The starting design is a 70-residue minibinder against the glutamine-binding periplasmic protein of Moraxella lacunata. Every structure and outcome here is computed, and none is measured.

Target: MGRDLNTGKHDIVAAGVVVTPEREELYAFTDTYMDTGWMLVLKDQTADGKPNYSNFSEAVKGSTVFTTEYGAAGQDELEAIVQSHGNARMMDSSTPYLEISNVIQGRADAAYDNSRVMQYYIFKNSTDPKTKTYGIMDPNAQTSYFAFAVKKGNDELLNQLNEGLREMKANGKYDELRAKWFGE

Starting design: MDAQLFLLDFPAELIVEALSVRVGSGLDKKEAKKIKKKVEKQKKKQKKAYKKAKAAGKDVSDFIFTFNLD

Backbone model:
């Protein structure tokens, strides 16, 4: 699957690809279109509906049961966090939707995952006080960057995508899509 | 939404918009509509393929979504 781009003769764009040195040897990348980090998501609120914790360290110390997506990149990171900040435990969730559901229902105190995916769910759940959650960025996690990938040598398509990305950022379309997906 | 499926849906809209802005600099709304139709059709197909592979127990951690624009 990860090599399908280079086997075709057609104009093929790979989406959702994190830029890495290994992948830069295989593909031509556009300018980046999104960054992402890692985030805790919690339901714990004071009686007046405000977040219980204002920083990552306090949220970790105040939480007992943590969840992340089974088999996902965040498992090792969350294990390290749990070991370094408390005598807590992890539970698996099969999808990010279930991570959030487990937090909302009280089966987990916090979910840990890709910040853009979590921001999407925070936004989608924000209109119902019973499902409202909040997020706290992990300040020690590395930022990943996404770009489109095209076949090496396809400079025409690469340039078309870069010009389009630049123009939609300049004319407000990118911000419109950010508002649609993340409520920003 | 599965984290990998998010990496399909949001970027698919970005691809459509980026290529539509480039085409839609006033010249060919018909071409922009063709691009959108191609991307949406392939998005649906790849969602099904991803879900099938995951249900079959295959490693989907490196699943990359692609769009053919020919």
């Amino acid at each position: 699957m990860g090599r399908d781009l280079n086997t075709g003769k057609h104009d093929i764009v790979a989406a959702g690809v994190v830029v890495t040195p290994e992948r830069e040897e295989l593909y031509a990348f556009t300018d980046t279109y999104m960054d992402t980090g890692w985030m805790l998501v919690l339901k714990d609120q004071t009686a007046d509906g405000k977040p219980n914790y204002s920083n990552f360290s306090e949220a970790v110390k105040g939480s007992t049961v943590f969840t992340t997506e089974y088999g996902a990149a965040g498992q090792d990171e969350l294990e390290a966090i749990v070991q370094s900040h408390g005598n807590a435990r992890m539970m698996d969730s099969s999808t990010p939707y279930l991570e959030i559901s487990n937090v909302i229902q009280g089966r987990a105190d916090a979910a840990y995952d890709n910040s853009r995916v979590m921001q999407y769910y925070i936004f989608k759940n924000s209109t119902d006080p019973k499902t409202k959650t909040y997020g706290i960025m992990d300040p020690n996690a590395q930022t990943s960057y996404f770009a489109f990938a095209v076949k090496k040598g396809n400079d025409e398509l690469l340039n078309q995508l870069n010009e389009g990305l630049r123009e939609m950022k300049a004319n407000g379309k990118y911000d419109e899509l950010r508002a649609k997906w993340f409520g920003e | 939404m599965d984290a990998q499926l998010f990496l399909l849906d949001f970027p698919a809209e970005l691809i459509v918009e980026a290529l539509s802005v480039r085409v839609g600099s006033g010249l060919d709304k018909k071409e922009a509509k063709k691009i959108k139709k191609k991307v949406e059709k392939q998005k649906k197909k790849q969602k099904k393929a991803y879900k099938k592979a995951k249900a079959a127990g295959k490693d989907v951690s490196d699943f990359i979504f692609t769009f053919n624009l020919d």

The binder's first helix lies along a largely hydrophobic surface. Its Phe6 and Phe10 sit against the target's Met34, Trp181 and Phe182, and its Leu14 and Ile15 meet the target's Phe148. Binder Glu13 and Arg22 form salt bridges with target Lys180 and Glu163. Near the binder's C-terminus, Phe65, Phe67 and Leu69 hydrogen-bond to the target's backbone at Ala15, Val13 and Asp11. Each variant is built on and compared with the template, the best design so far.

Glu17Lys/Arg22Lys scores below the template. Lys17 keeps the contact with the target's Met168 but leaves its Lys173, perhaps through charge repulsion. Lys22 loses the salt bridge to target Glu163 and only grazes Gln160, so retaining the positive charge does not preserve the pairing.

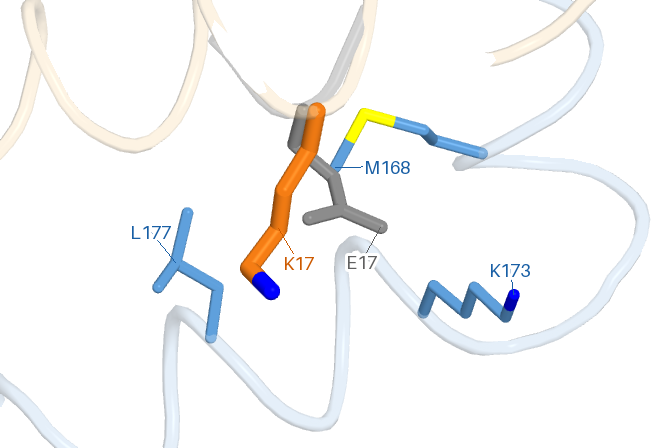
Glu17Lys beside target Met168, Lys173 and Leu177, with the old side chain gray, the new one orange and the target's residues blue. Here and below, any dashes link polar atoms that lie close in one sampled model; the text follows the consensus of the predictions, so the two can differ.

Leu7Ile/Glu13Ala is predicted to be severely damaging. Ala13 still touches the target's Trp181, but a methyl group cannot supply the glutamate's hydrogen bond to that ring or its salt bridge with Lys180. Residue 7 trades target Phe146 for Val117 and Tyr120, and the binder settles differently. Either substitution could be responsible.

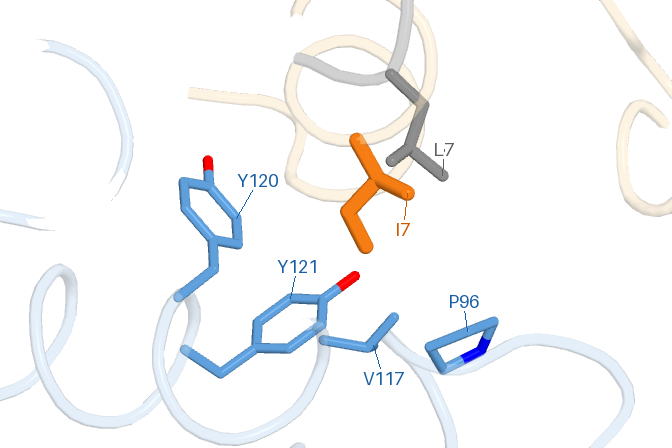
Leu7Ile with target Val117, Tyr120 and Tyr121, the old binder overlaid on the new pose.

Leu7Ile/Asp9Glu also scores below the template. Glu9 rests against the target's Trp181 as the aspartate did, while Ile7 again leaves Phe146 for Val117. Binder Phe65 also loses its backbone bond to target Ala15. Isoleucine branches close to the backbone and may fit this helical position less well than leucine.

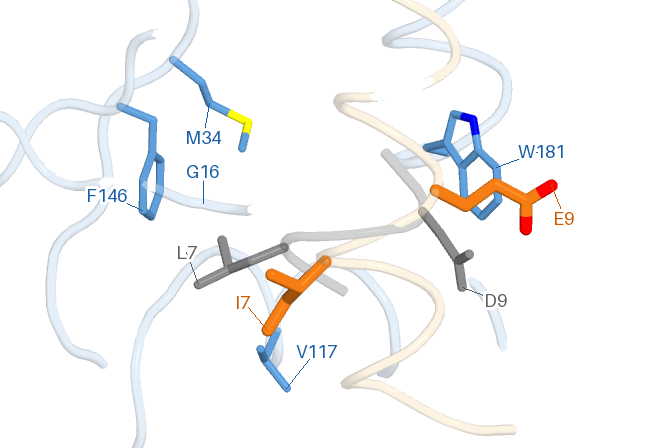
Leu7Ile and Asp9Glu near target Val117, Phe146 and Trp181.

Ile15Thr/Phe67Tyr falls far below the template. The smaller, polar Thr15 keeps the target's Phe148 but loses Val13. Tyr67 makes its backbone bonds to target Asp11 and Ile12 instead of Val13, suggesting that the strand pairing has slipped.

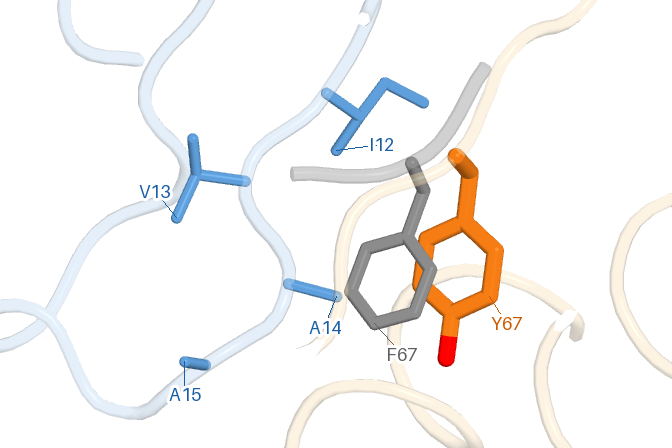
Phe67Tyr alongside target Ile12, Val13, Ala14 and Ala15.

Ile15Val/Phe65Ser is predicted to do heavy damage. Val15 stays against the target's Phe148 but exchanges Val13 for Ile12. Ser65 bonds to the backbone of target Ala14 rather than Ala15, and the binder is repositioned. Both substitutions remove hydrophobic bulk, which may be needed to keep helix and strand aligned on the target.

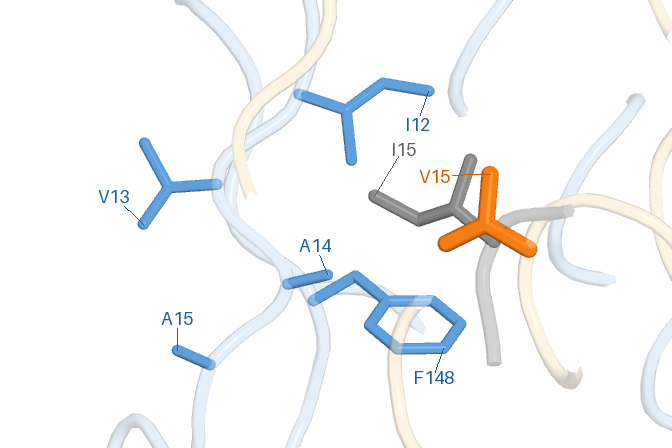
Ile15Val with target Ile12, Val13 and Phe148.

Met1Ile/Glu17Ser scores below the template. Ile1 retains the target's Tyr120 but gives up Trp181 and the backbone hydrogen bond to Tyr121, which binder Ala3 now makes. Ser17 keeps both of the glutamate's target neighbors, Met168 and Lys173. Binder Leu7, Pro11 and Leu14 each lose a contact, so the cost may be spread along the helix.

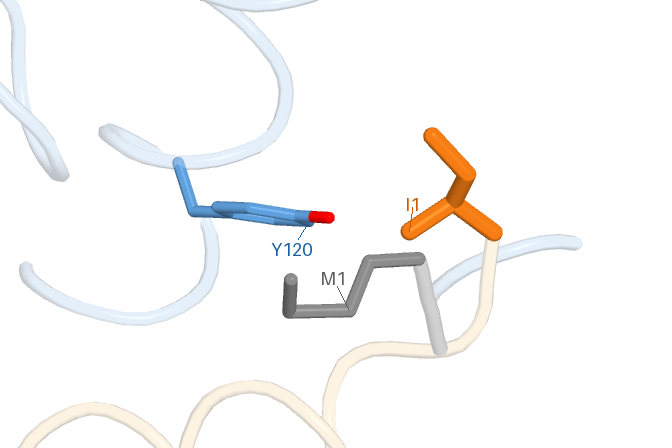
Met1Ile next to target Tyr120, with the old binder superimposed on the new pose.

Leu19Phe/Ser61Lys is predicted to be advantageous and becomes the template. Leu19 touched the target's Leu161, and the larger ring covers Gln160 as well. Position 61, in a binder loop, has no consistent partner on the target before or after. Broader nonpolar contact at 19 is a plausible explanation, although the two substitutions are not separated.

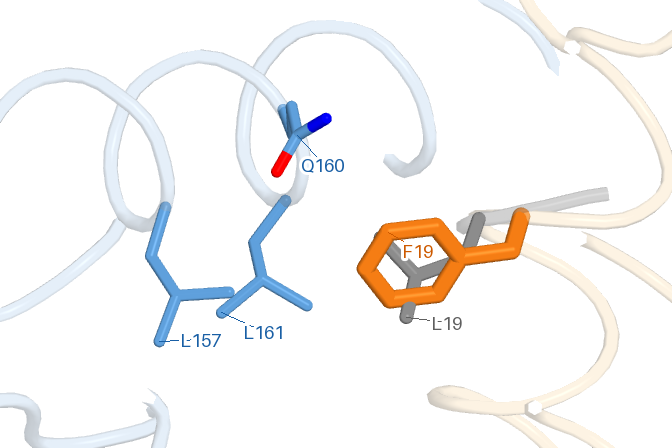
Leu19Phe against target Leu157, Gln160 and Leu161.

Leu7Met/Phe19Leu scores below the new template. The flexible Met7 keeps the target's Phe146 and adds Met34, while Leu19 withdraws from Gln160 to touch only Leu161. Nearby, binder Val21 loses target Met168, and binder Arg22 loses Glu163 and Gly164. This end of the helix may be less well seated.

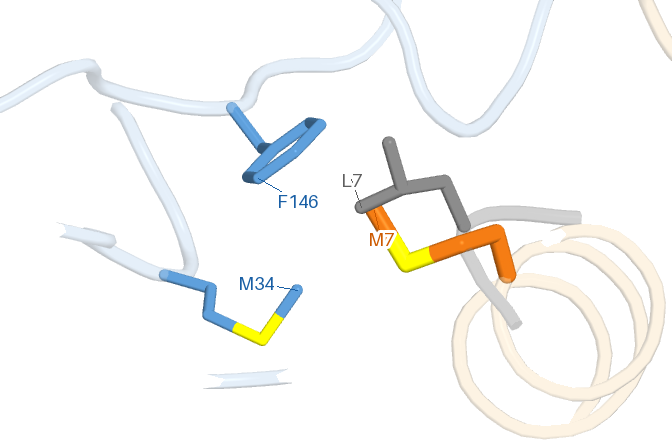
Leu7Met with target Met34 and Phe146.

Glu17Trp/Val21Leu is predicted to be tolerated, with no clear gain. Trp17 keeps the target's Lys173 and Leu177 but leaves Met168. Leu21 retains target Glu167 and Met168 and exchanges Gly164 for Lys173. There appears to be room for larger side chains here, though they mostly redistribute existing contacts.

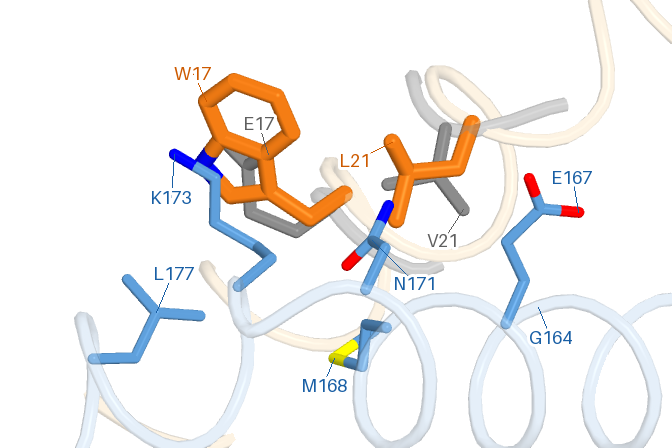
Val21Leu and Glu17Trp among target Glu167, Met168, Lys173 and Leu177.

Phe10Glu/Pro11Thr scores about level with the template. Glu10 remains against the target's Trp181 and Phe182 but loses Met34 and Leu177. Thr11 keeps the proline's contacts with target Tyr33 and Phe148 and adds a hydrogen bond to the backbone of Ala15, while binder Phe65 loses its own bond there. A charge among aromatic rings would usually be costly, and the threonine may compensate.

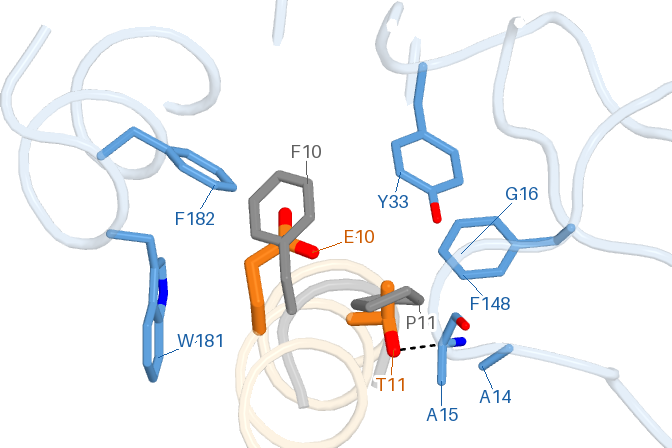
Phe10Glu and Pro11Thr with target Ala15, Tyr33, Phe148, Trp181 and Phe182.

Asn68His/Leu69Arg is predicted to be damaging. His68 keeps the target's Ile12 and adds a hydrogen bond to Asp11. Arg69 preserves its backbone bond to target Asp11 but leaves Val13 for Leu157, a salt bridge with Glu156 and a hydrogen bond to Gln160. These exposed polar links may not repay the lost leucine contact, and binder Glu13 also loses its hydrogen bond to target Trp181.

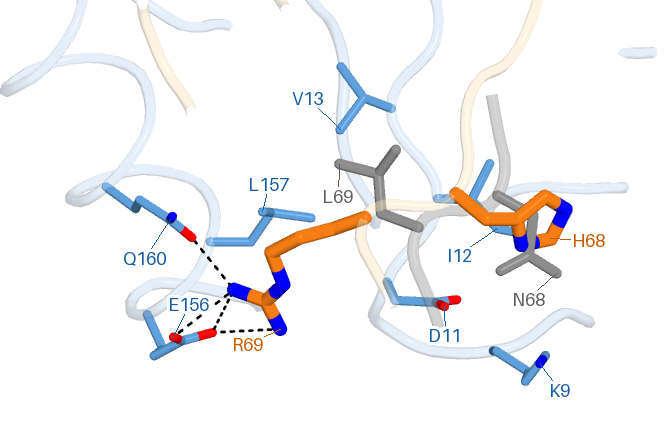
Leu69Arg and Asn68His near target Asp11, Ile12, Val13, Glu156 and Gln160.

Pro11Thr/Phe19Leu is tolerated in the prediction, scoring about the same as the template. Thr11 again hydrogen-bonds to the backbone of the target's Ala15, and this time Leu19 touches both Gln160 and Leu161. Phenylalanine is therefore not required to reach both, though the threonine could be masking a cost.

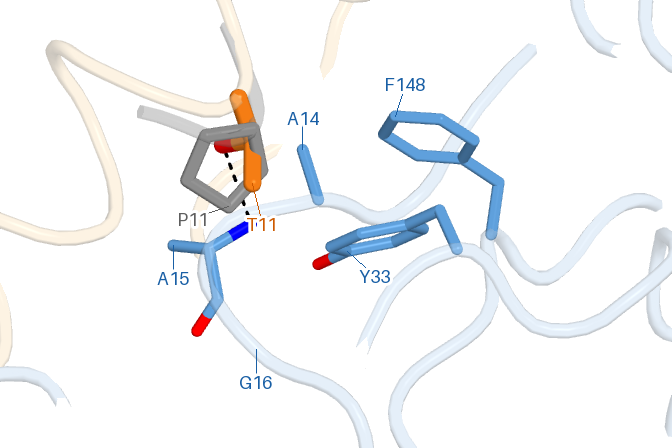
Pro11Thr beside target Ala15, Tyr33 and Phe148.

Glu17Leu/Asp70Glu makes no appreciable difference to the prediction. Leu17 keeps the target's Met168 and Lys173 and loses Leu177, which binder Leu14 picks up. Glu70 adds a hydrogen bond to the backbone of target His10, but like the aspartate it holds a negative charge near Asp11.

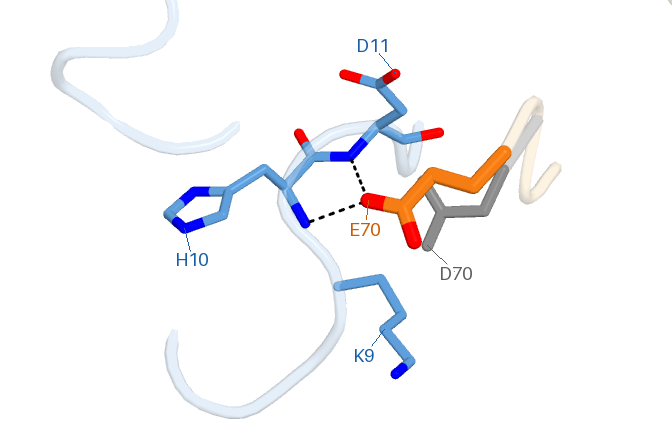
Asp70Glu with target Lys9, His10 and Asp11.

Leu14Phe/Arg22Tyr scores far below the template. Phe14 keeps the target's Tyr33, Phe148 and Tyr174 and adds Met168 and Leu177, but binder Phe10 loses Leu177 and binder Pro11 loses Phe148. The ring may be crowding its neighbors. Tyr22 finds no lasting partner where the arginine lay against target Glu163 and Gly164, which could equally explain the drop.

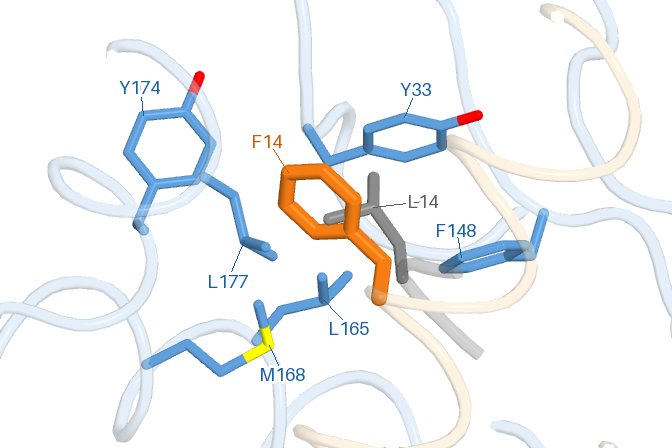
Leu14Phe amid target Tyr33, Phe148, Met168, Tyr174 and Leu177.

Phe6Met/Glu17Met is predicted to be advantageous and is carried forward. Met6 keeps the target's Arg116, Tyr120, Trp181 and Phe182, giving up Val117. Met17 keeps target Met168 and Lys173 but not Leu177, and binder Glu13 now lies against Trp181. A flexible chain at 6 may fit the aromatic cluster more easily, but the contacts do not clearly explain the gain or assign it to either substitution.

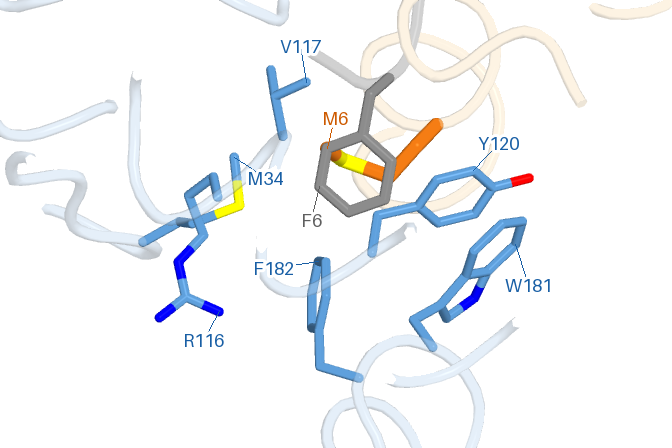
Phe6Met with target Arg116, Val117, Tyr120, Trp181 and Phe182.

This last variant is the best design, carrying Phe6Met/Glu17Met/Leu19Phe/Ser61Lys. It scores far above the start, and its interface is predicted with confidence. In this model, binder Lys61 forms a salt bridge with target Glu69, and binder Arg22 forms one with Glu167.

Final design: MDAQLMLLDFPAELIVMAFSVRVGSGLDKKEAKKIKKKVEKQKKKQKKAYKKAKAAGKDVKDFIFTFNLD

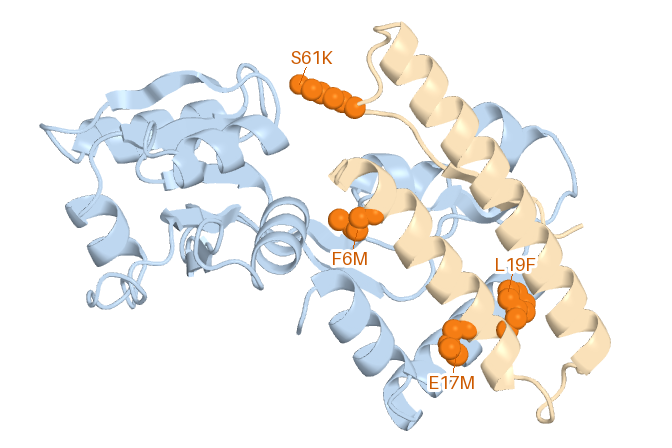
The final complex, with the target pale blue, the binder pale orange and the side chains that differ from the start as orange spheres.

For this target, the predictions favor a helix with a mostly nonpolar face, joined by a strand whose residues 65, 67 and 69 pair with the target's backbone at Ala15, Val13 and Asp11. Along the helix, they favor methionine at 6 against the target's aromatic cluster, leucine at 7 against Phe146, and Leu14 and Ile15 around Phe148. Position 19 suits phenylalanine or, in some settings, leucine over target Leu161. The charges to retain are binder Glu13, by target Lys180 and Trp181, and binder Arg22, by the target's acidic Glu163 and Glu167.

There is more freedom at binder positions 10, 11, 21 and 70, and at 17, where methionine, leucine and tryptophan all appear in variants that match or exceed their template. The predictions argue against shrinking Ile15, enlarging Leu14, replacing Leu7, Glu13 or Arg22, and putting polar groups in place of the hydrophobic side chains at 65, 67 and 69. Because every substitution comes paired with another, each of these preferences remains an inference.